The target is sporulation protein YabP from a Clostridiales bacterium.

Target sequence: MEKNRQGGQSNVVLLAREKLTASGIYEVTGFDEMQIEAKTAQGLLLIRGSGLHIESFDAESGELAMTGRVDGLVYTDREQKRGFLAGLLR

Starting minibinder sequence: SVERALRNLRSYERMYERTVERRLASPGASEERRRAQERAEEQALRLVEKARRRLEEAIEAEARS

Structure prediction before any mutation:
């Protein structure tokens, strides 16, 4: 089996479960205070928590900054149906 | 730059449009879900406003000399 080559890079830094920064974010596809959905080089990223607030998103650099209490981070395939994803986040 | 600020504004506008689409796509949502959606729309609108201000600042900065 061939070693995966990077098709892009996406990193996430979570500080004190209260601040998250991420790189390689192509698009924020949805958000509210309980979840943030984003397309990344590594798949669809779901951030779950409470009081989630987007501080900034720079579409050119692909950098996302947010605050709030983070309960979890999940990567899934980009082609999964919204129904499944919404059920996961409830 | 002006181009970067404009691109960011368009991105936030798209995010706002999606928050509205999600609200309209969930008729009969619970009270808790409805309140979360309203707050998301408010946050998205604030981000758009912030991005507009940053665009204006970028335009002024390029015009300054």

Every structure and binding outcome here is a prediction from a modelled interface, not a measurement.

Variant 1. In the binder's first helix, Asn8 touches target Asp58 and hydrogen-bonds to the Ala59 backbone, while Arg22 touches target Gly30 and forms a salt bridge with Glu37. What follows from Asn8 to Ile with Arg22 to Tyr?

Prediction: The variant ranks worse than its parent, the starting design, and cannot be placed reliably on the target. Losing side-chain hydrogen bonding and a charge pair may explain this, though neither substitution is isolated.

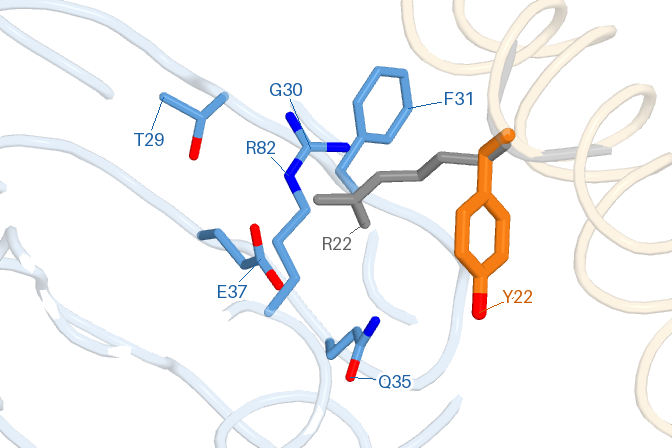
Arg22 to Tyr near target Thr29, Gly30 and Glu37, with the old side chain gray, the new one orange and target residues blue. Each close-up shows one of several predicted models, with close polar atoms joined by dashes; the text counts only contacts that most of the models share.

Variant 2. In the binder's second helix, Ala40 rests against target Phe31 and Asp32, and Gln43 meets target Phe31, His53 and the Ile54 backbone. How do Ala40 to Asn and Gln43 to Trp fare?

Prediction: Computed binding goes down, with no dependable bound structure. Both replacements are larger and may crowd target Phe31.

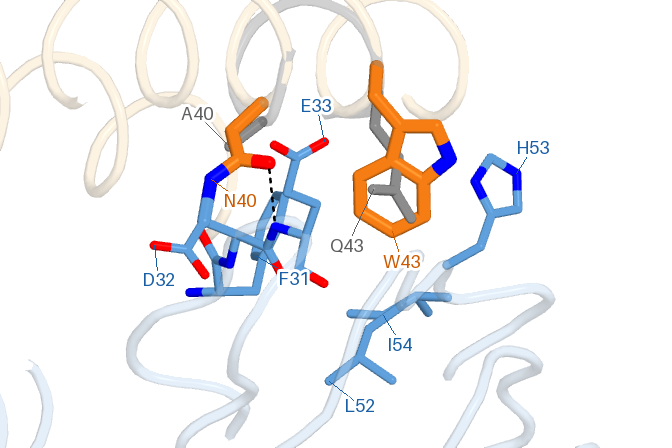
Gln43 to Trp and Ala40 to Asn beside target Phe31, Asp32 and His53.

Variant 3. On the second helix, Ala44 contacts target Phe31 and Lys50 grazes target Glu55. What is the effect of Ala44 to Pro with Lys50 to Ile?

Prediction: The predicted effect is negative, and the binder's placement is uncertain. Proline lacks the backbone NH that a helix relies on, making it the likelier cause.

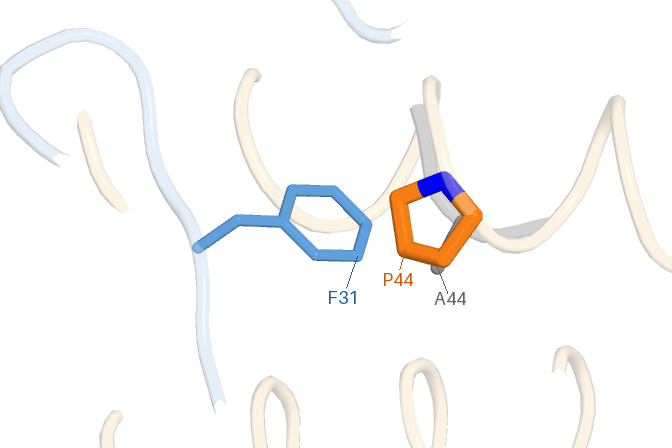
Ala44 to Pro next to target Phe31.

Variant 4. In the first helix, Arg7 lies against target Glu60, while Arg18 pairs with target Glu27 and hydrogen-bonds to the Thr29 backbone. What happens with Arg7 to His and Arg18 to Gln?

Prediction: Predicted affinity is lower, and no clear binding mode emerges. Removing positive charges opposite target glutamates probably costs attraction.

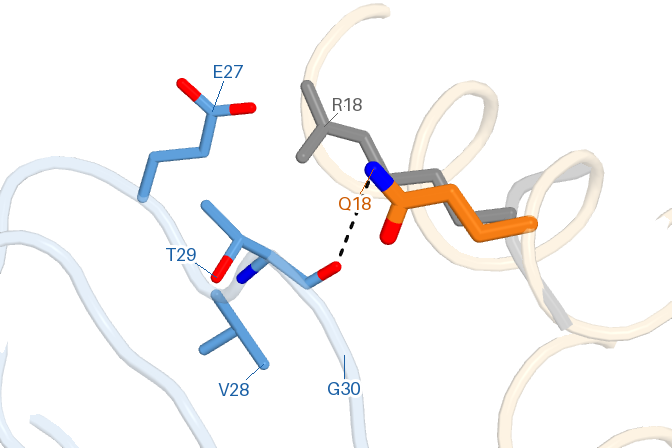
Arg18 to Gln near target Glu27 and Thr29.

Variant 5. In the second helix, Arg33 has no consistent partner and Leu47 sits against target Ile54. Where does Arg33 to Glu with Leu47 to Gln rank?

Prediction: It ranks worse, without a trustworthy model of the complex. Glutamine may weaken a hydrophobic contact, and glutamate may be repelled by this acidic surface.

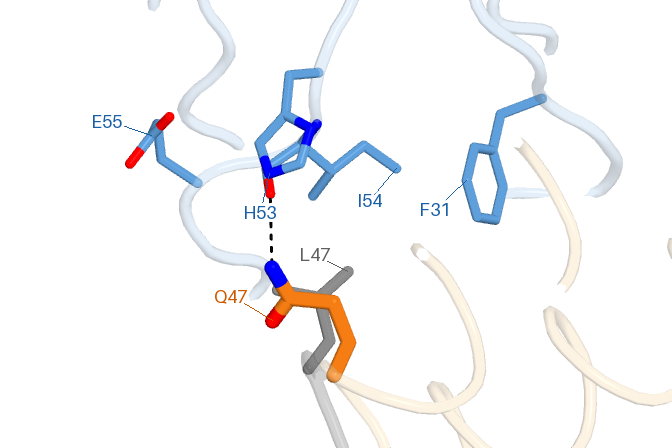
Leu47 to Gln near target Ile54 and Glu55.

Variant 6. Met15, on the first helix, covers target Val28 and Phe31. Binder Arg22 pairs with target Glu37, and binder Ala40 meets target Phe31 and Asp32. What do Met15 to Leu, Arg22 to Lys and Ala40 to Asn do?

Prediction: The combination underperforms in silico, and its contacts are unresolved. Asn40 also appears in variant 2, so crowding there is plausible but unproven.

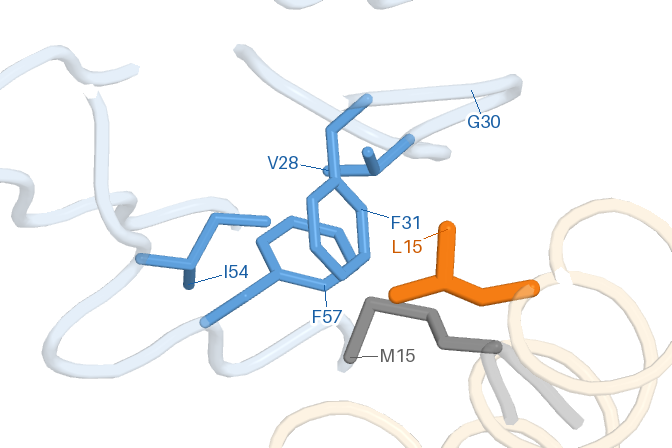
Met15 to Leu among target Val28, Phe31 and Phe57.

Variant 7. Binder Met15 touches target Val28 and Phe31, and binder Ala40 touches target Phe31 and Asp32. How does Met15 to Ile with Ala40 to Gly compare?

Prediction: Computed binding goes up, and this becomes the parent. Ile15 keeps the same partners, while Gly40 only brushes the target. Binder Arg22 gains a hydrogen bond to the target's Thr29 backbone, and binder Arg33 now pairs with target Asp32 and touches Gln35. Binder Thr19 and Ala44 loosen from target Phe31. Removing the methyl at position 40 may let the helices settle differently, though isoleucine could also be responsible.

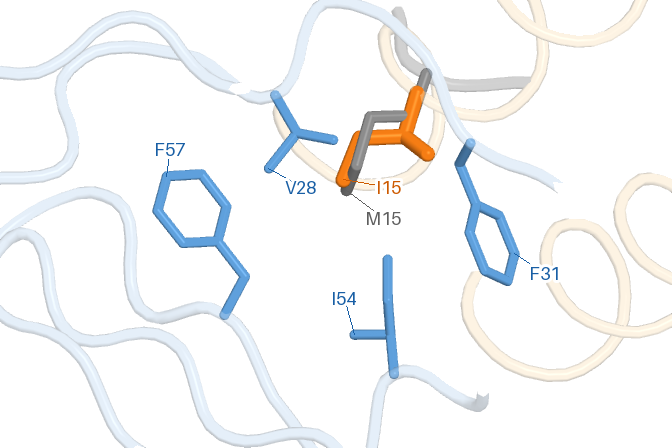
Met15 to Ile among target Val28, Phe31, Ile54 and Phe57.

Variant 8. Binder Asn8 meets target Asp58 and the Ala59 backbone, and binder Leu47 rests on target Ile54. What comes of Asn8 to His with Leu47 to Arg?

Prediction: Predicted affinity is far lower. His8 merely grazes target Asp58, and Arg47 trades packing against target Ile54 for contact with Glu55 and backbone hydrogen bonds. Binder Tyr12 loses its packing against target Phe57, and Ile15 shifts from target Phe31 to Phe57. The new polar contacts apparently cannot replace what is lost.

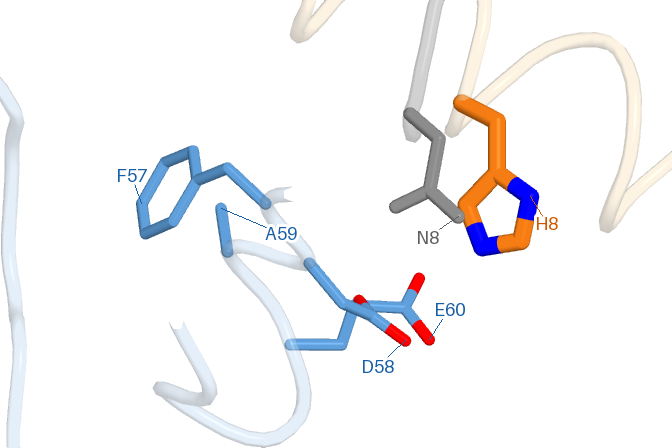
Asn8 to His near target Asp58 and Ala59.

Variant 9. Binder Arg7 touches target Ala59 and pairs with Glu60, while binder Arg22 reaches target Thr29, Gly30 and Glu37. What results from Arg7 to His and Arg22 to Val?

Prediction: This variant ranks worse. His7 retains only target Ala59, Val22 scarcely reaches the target, and binder Asn8 loses its hydrogen bond. The missing salt bridges are a likely reason.

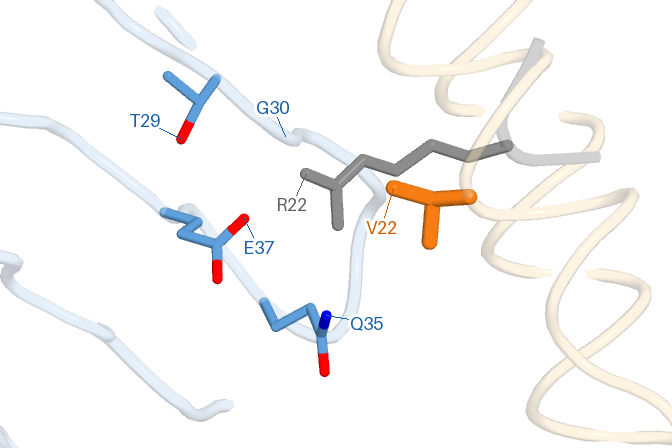
Arg22 to Val near target Thr29, Gly30, Gln35 and Glu37.

Variant 10. Binder Arg22 bonds to target Thr29 and Glu37. Binder Gln43 lies against target Phe31 and His53 and hydrogen-bonds to the Leu52 and Ile54 backbone. How do Arg22 to Tyr and Gln43 to Lys perform?

Prediction: Computed binding goes down sharply. Tyr22 hydrogen-bonds to target Gln35 instead. Lys43 keeps the packing and pairs with target Glu33, but the backbone bonds from binder positions 8, 22 and 43 disappear. A new salt bridge seems a poor exchange for these and the Glu37 pairing.

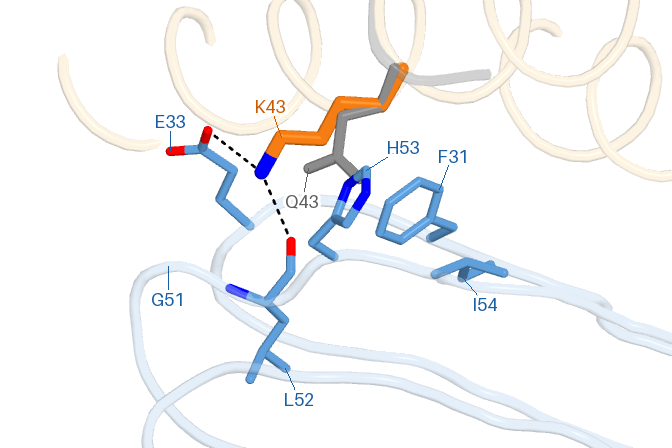
Gln43 to Lys near target Phe31, Glu33, His53 and Ile54.

Variant 11. Early in the first helix, Arg4 pairs with target Asp58, and Arg7 touches target Ala59 and pairs with Glu60. What about Arg4 to Lys with Arg7 to Tyr?

Prediction: The predicted effect is negative. Lys4 preserves its salt bridge, whereas Tyr7 keeps only the packing, and binder Asn8 loses its bond to target Ala59. This suggests that the charge at position 7 matters.

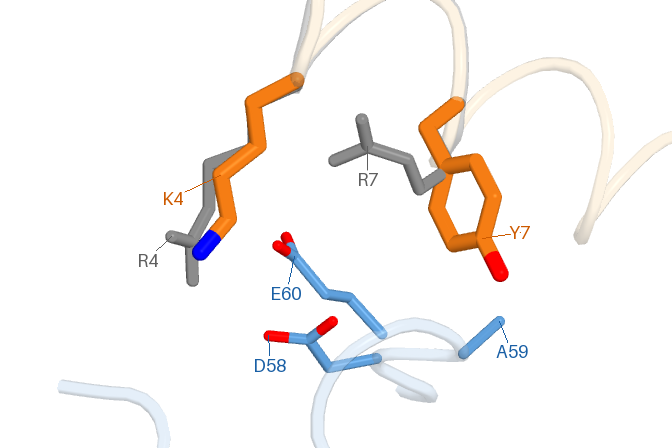
Arg7 to Tyr and Arg4 to Lys beside target Asp58, Ala59 and Glu60.

Variant 12. In the second helix, Gln37 leans on target Asp32 and Arg39 on target Glu33. What is expected from Gln37 to Ser with Arg39 to Tyr?

Prediction: The pair ranks far worse, and the model finds no convincing placement. A shorter side chain and a lost positive charge may both weaken contact with this acidic turn.

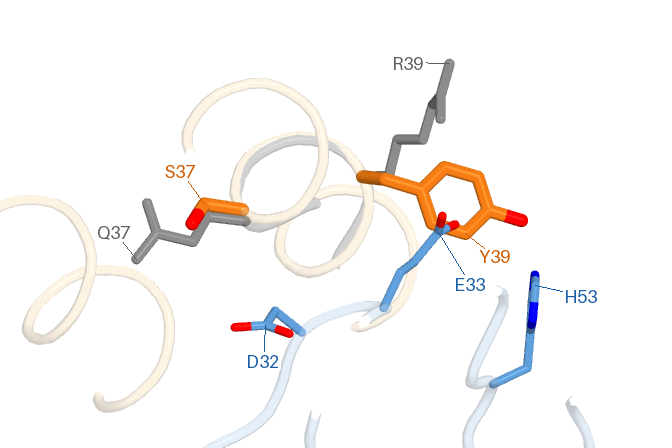
Arg39 to Tyr and Gln37 to Ser near target Asp32, Glu33 and His53.

Variant 13. Along the first helix, Asn8 meets target Asp58 and the Ala59 backbone, Ser11 touches target Phe57, and Thr19 skims target Phe31. What do Asn8 to Gln, Ser11 to Ala and Thr19 to Ala bring?

Prediction: Predicted affinity is higher, and all three substitutions pass into the new parent. Gln8 hydrogen-bonds to the backbone of target Phe57 as well as Ala59. The alanines keep their predecessors' contacts, and binder Ile15 gains target Ile54. Glutamine's reach may help, as may a nonpolar Ala11 against an aromatic ring, but their shares cannot be separated.

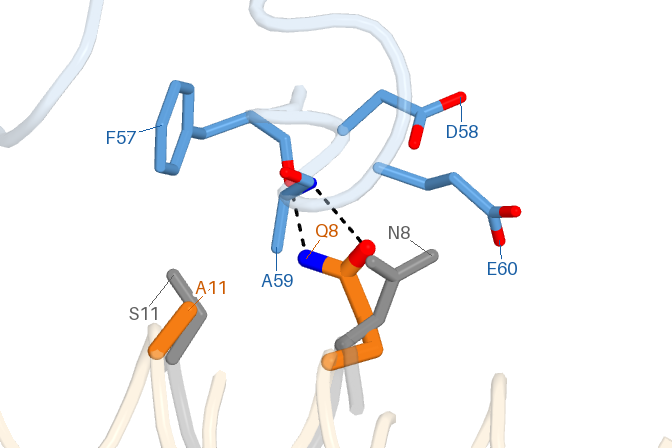
Asn8 to Gln and Ser11 to Ala near target Phe57, Asp58 and Ala59.

Variant 14. Binder Arg33 pairs with target Asp32 and contacts Met34 and Gln35. Binder Gly40 skims target Phe31 through Glu33, and binder Gln43 engages target Phe31 and Leu52 through Ile54. How do Arg33 to Glu, Gly40 to Ala and Gln43 to Trp fare?

Prediction: The variant underperforms by a wide margin in silico. Glu33 of the binder has no lasting partner. Ala40 contacts target Phe31, while Trp43 keeps only target His53 and Ile54. Binder Arg22 and Ala36 lose hydrogen bonds to the backbone of target Thr29 and Glu33, respectively. Charge reversal and added bulk are both plausible causes.

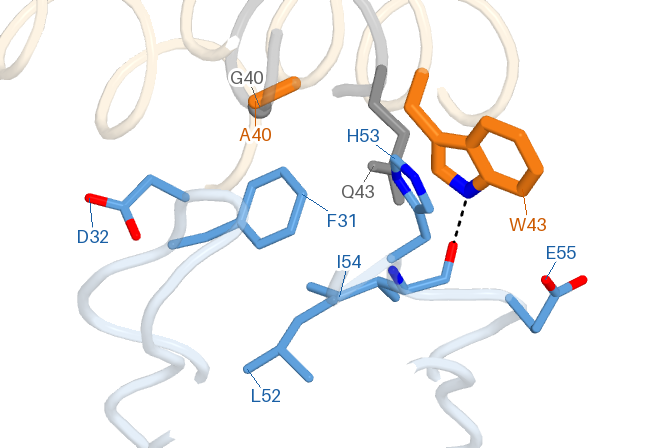
Gln43 to Trp and Gly40 to Ala near target Phe31, His53 and Ile54.

Variant 15. Binder Gly40 lightly brushes target Phe31, and binder Gln43 lies against target Phe31 and His53. What happens with Gly40 to Ala and Gln43 to Trp when Arg33 stays?

Prediction: Predicted affinity is again far lower, so the drop does not require the charge reversal. Ala40 presses against target Phe31 and Asp32, Trp43 loses Phe31, and binder Arg22 and Ala36 lose the same hydrogen bonds. Extra bulk at either or both positions probably shifts the second helix.

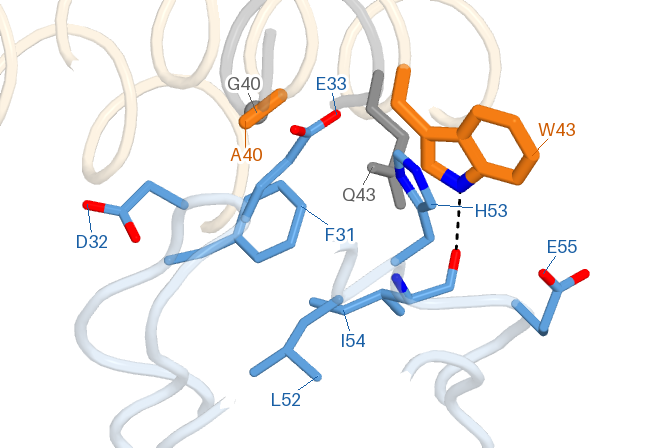
Gln43 to Trp and Gly40 to Ala near target Phe31, Asp32, Glu33 and His53.

Variant 16. Binder Arg7 pairs with target Glu60. On the second helix, Glu32 touches target Met34 and Ala44 just reaches target Phe31. What follows from Arg7 to His, Glu32 to Ser and Ala44 to Glu?

Prediction: The predicted effect is strongly negative, with no reliable complex to inspect. Possible causes include the lost arginine charge and a carboxylate placed beside a hydrophobic ring.

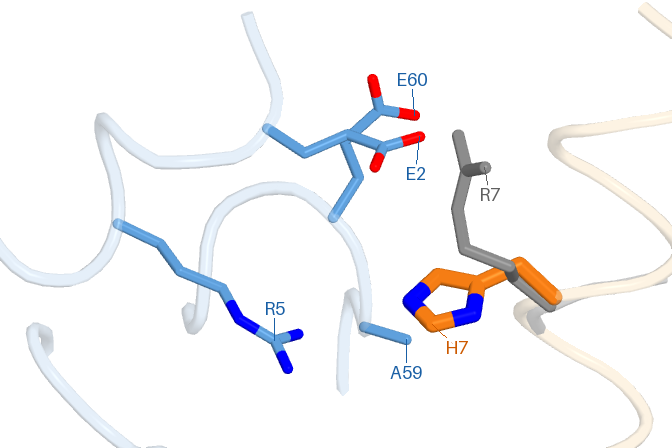
Arg7 to His near target Ala59 and Glu60.

Variant 17. Binder Gln43 contacts target Phe31 and His53 and bonds to the Leu52 and Ile54 backbone. Ala63, at the second helix's end, has no regular target partner. Where does Gln43 to Asn with Ala63 to Arg rank?

Prediction: It ranks better, and both substitutions are kept. Asn43 preserves the packing and the bond to target Ile54, but not that to Leu52. Arg63 makes no persistent contact, and binder Ile15 loses target Ile54. The contacts do not explain the gain, though a compact amide may fit more easily or the added charge may attract the acidic site from afar.

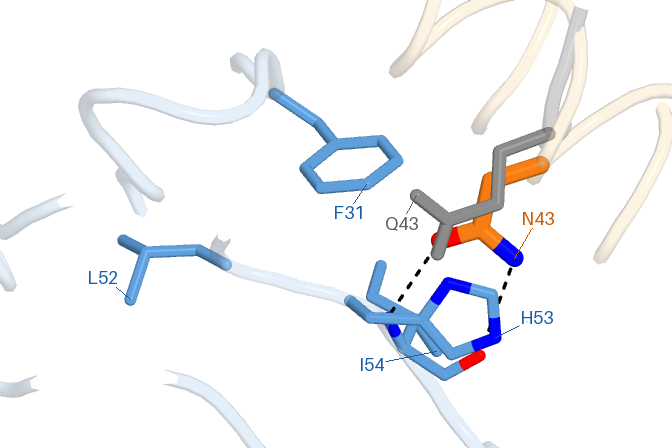
Gln43 to Asn near target Phe31, Leu52, His53 and Ile54.

Variant 17 is the best design overall and ranks far better than the start, with a confidently predicted interface. It carries Asn8 to Gln, Ser11 to Ala, Met15 to Ile, Thr19 to Ala, Ala40 to Gly, Gln43 to Asn and Ala63 to Arg.

Final sequence: SVERALRQLRAYERIYERAVERRLASPGASEERRRAQERGEENALRLVEKARRRLEEAIEAERRS

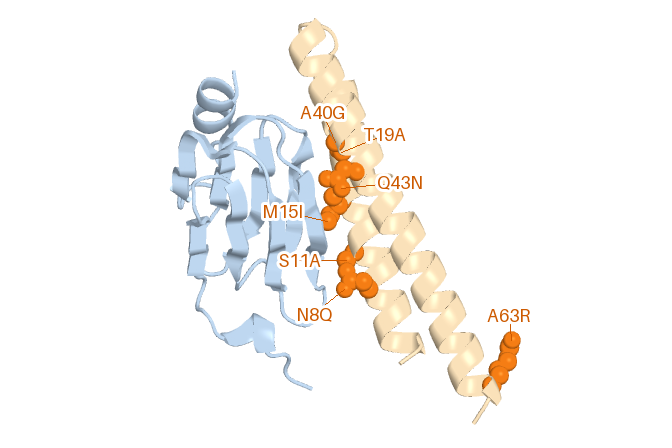
The final complex, with the target pale blue, the binder pale orange and side chains that differ from the start as orange spheres.

The predictions favor a binder that covers the target's hydrophobic strand residues, hydrogen-bonds to exposed backbone and meets the surrounding acids with positive charge. Because substitutions come in groups, each positional preference is an inference.

On the first helix, they favor arginines at 4 and 7 for target Asp58 and Glu60, at 18 for target Glu27, and at 22 for target Glu37 and the Thr29 backbone. Gln8 supplies an amide that reaches the backbone of target Phe57 and Ala59. Binder Ala11, Tyr12 and Ile15 offer nonpolar surface to target Phe57, with Ile15 also covering Val28.

On the second helix, they favor Ala36 close to the target's Glu33 backbone, Gln37 and Arg39 beside target Asp32 and Glu33, and glycine at 40. A small amide at 43 and a hydrophobic leucine at 47 engage target Ile54. They disfavor removing the interface arginines, adding bulk at 40 and 43, placing proline or glutamate at 44, and making 47 polar or charged.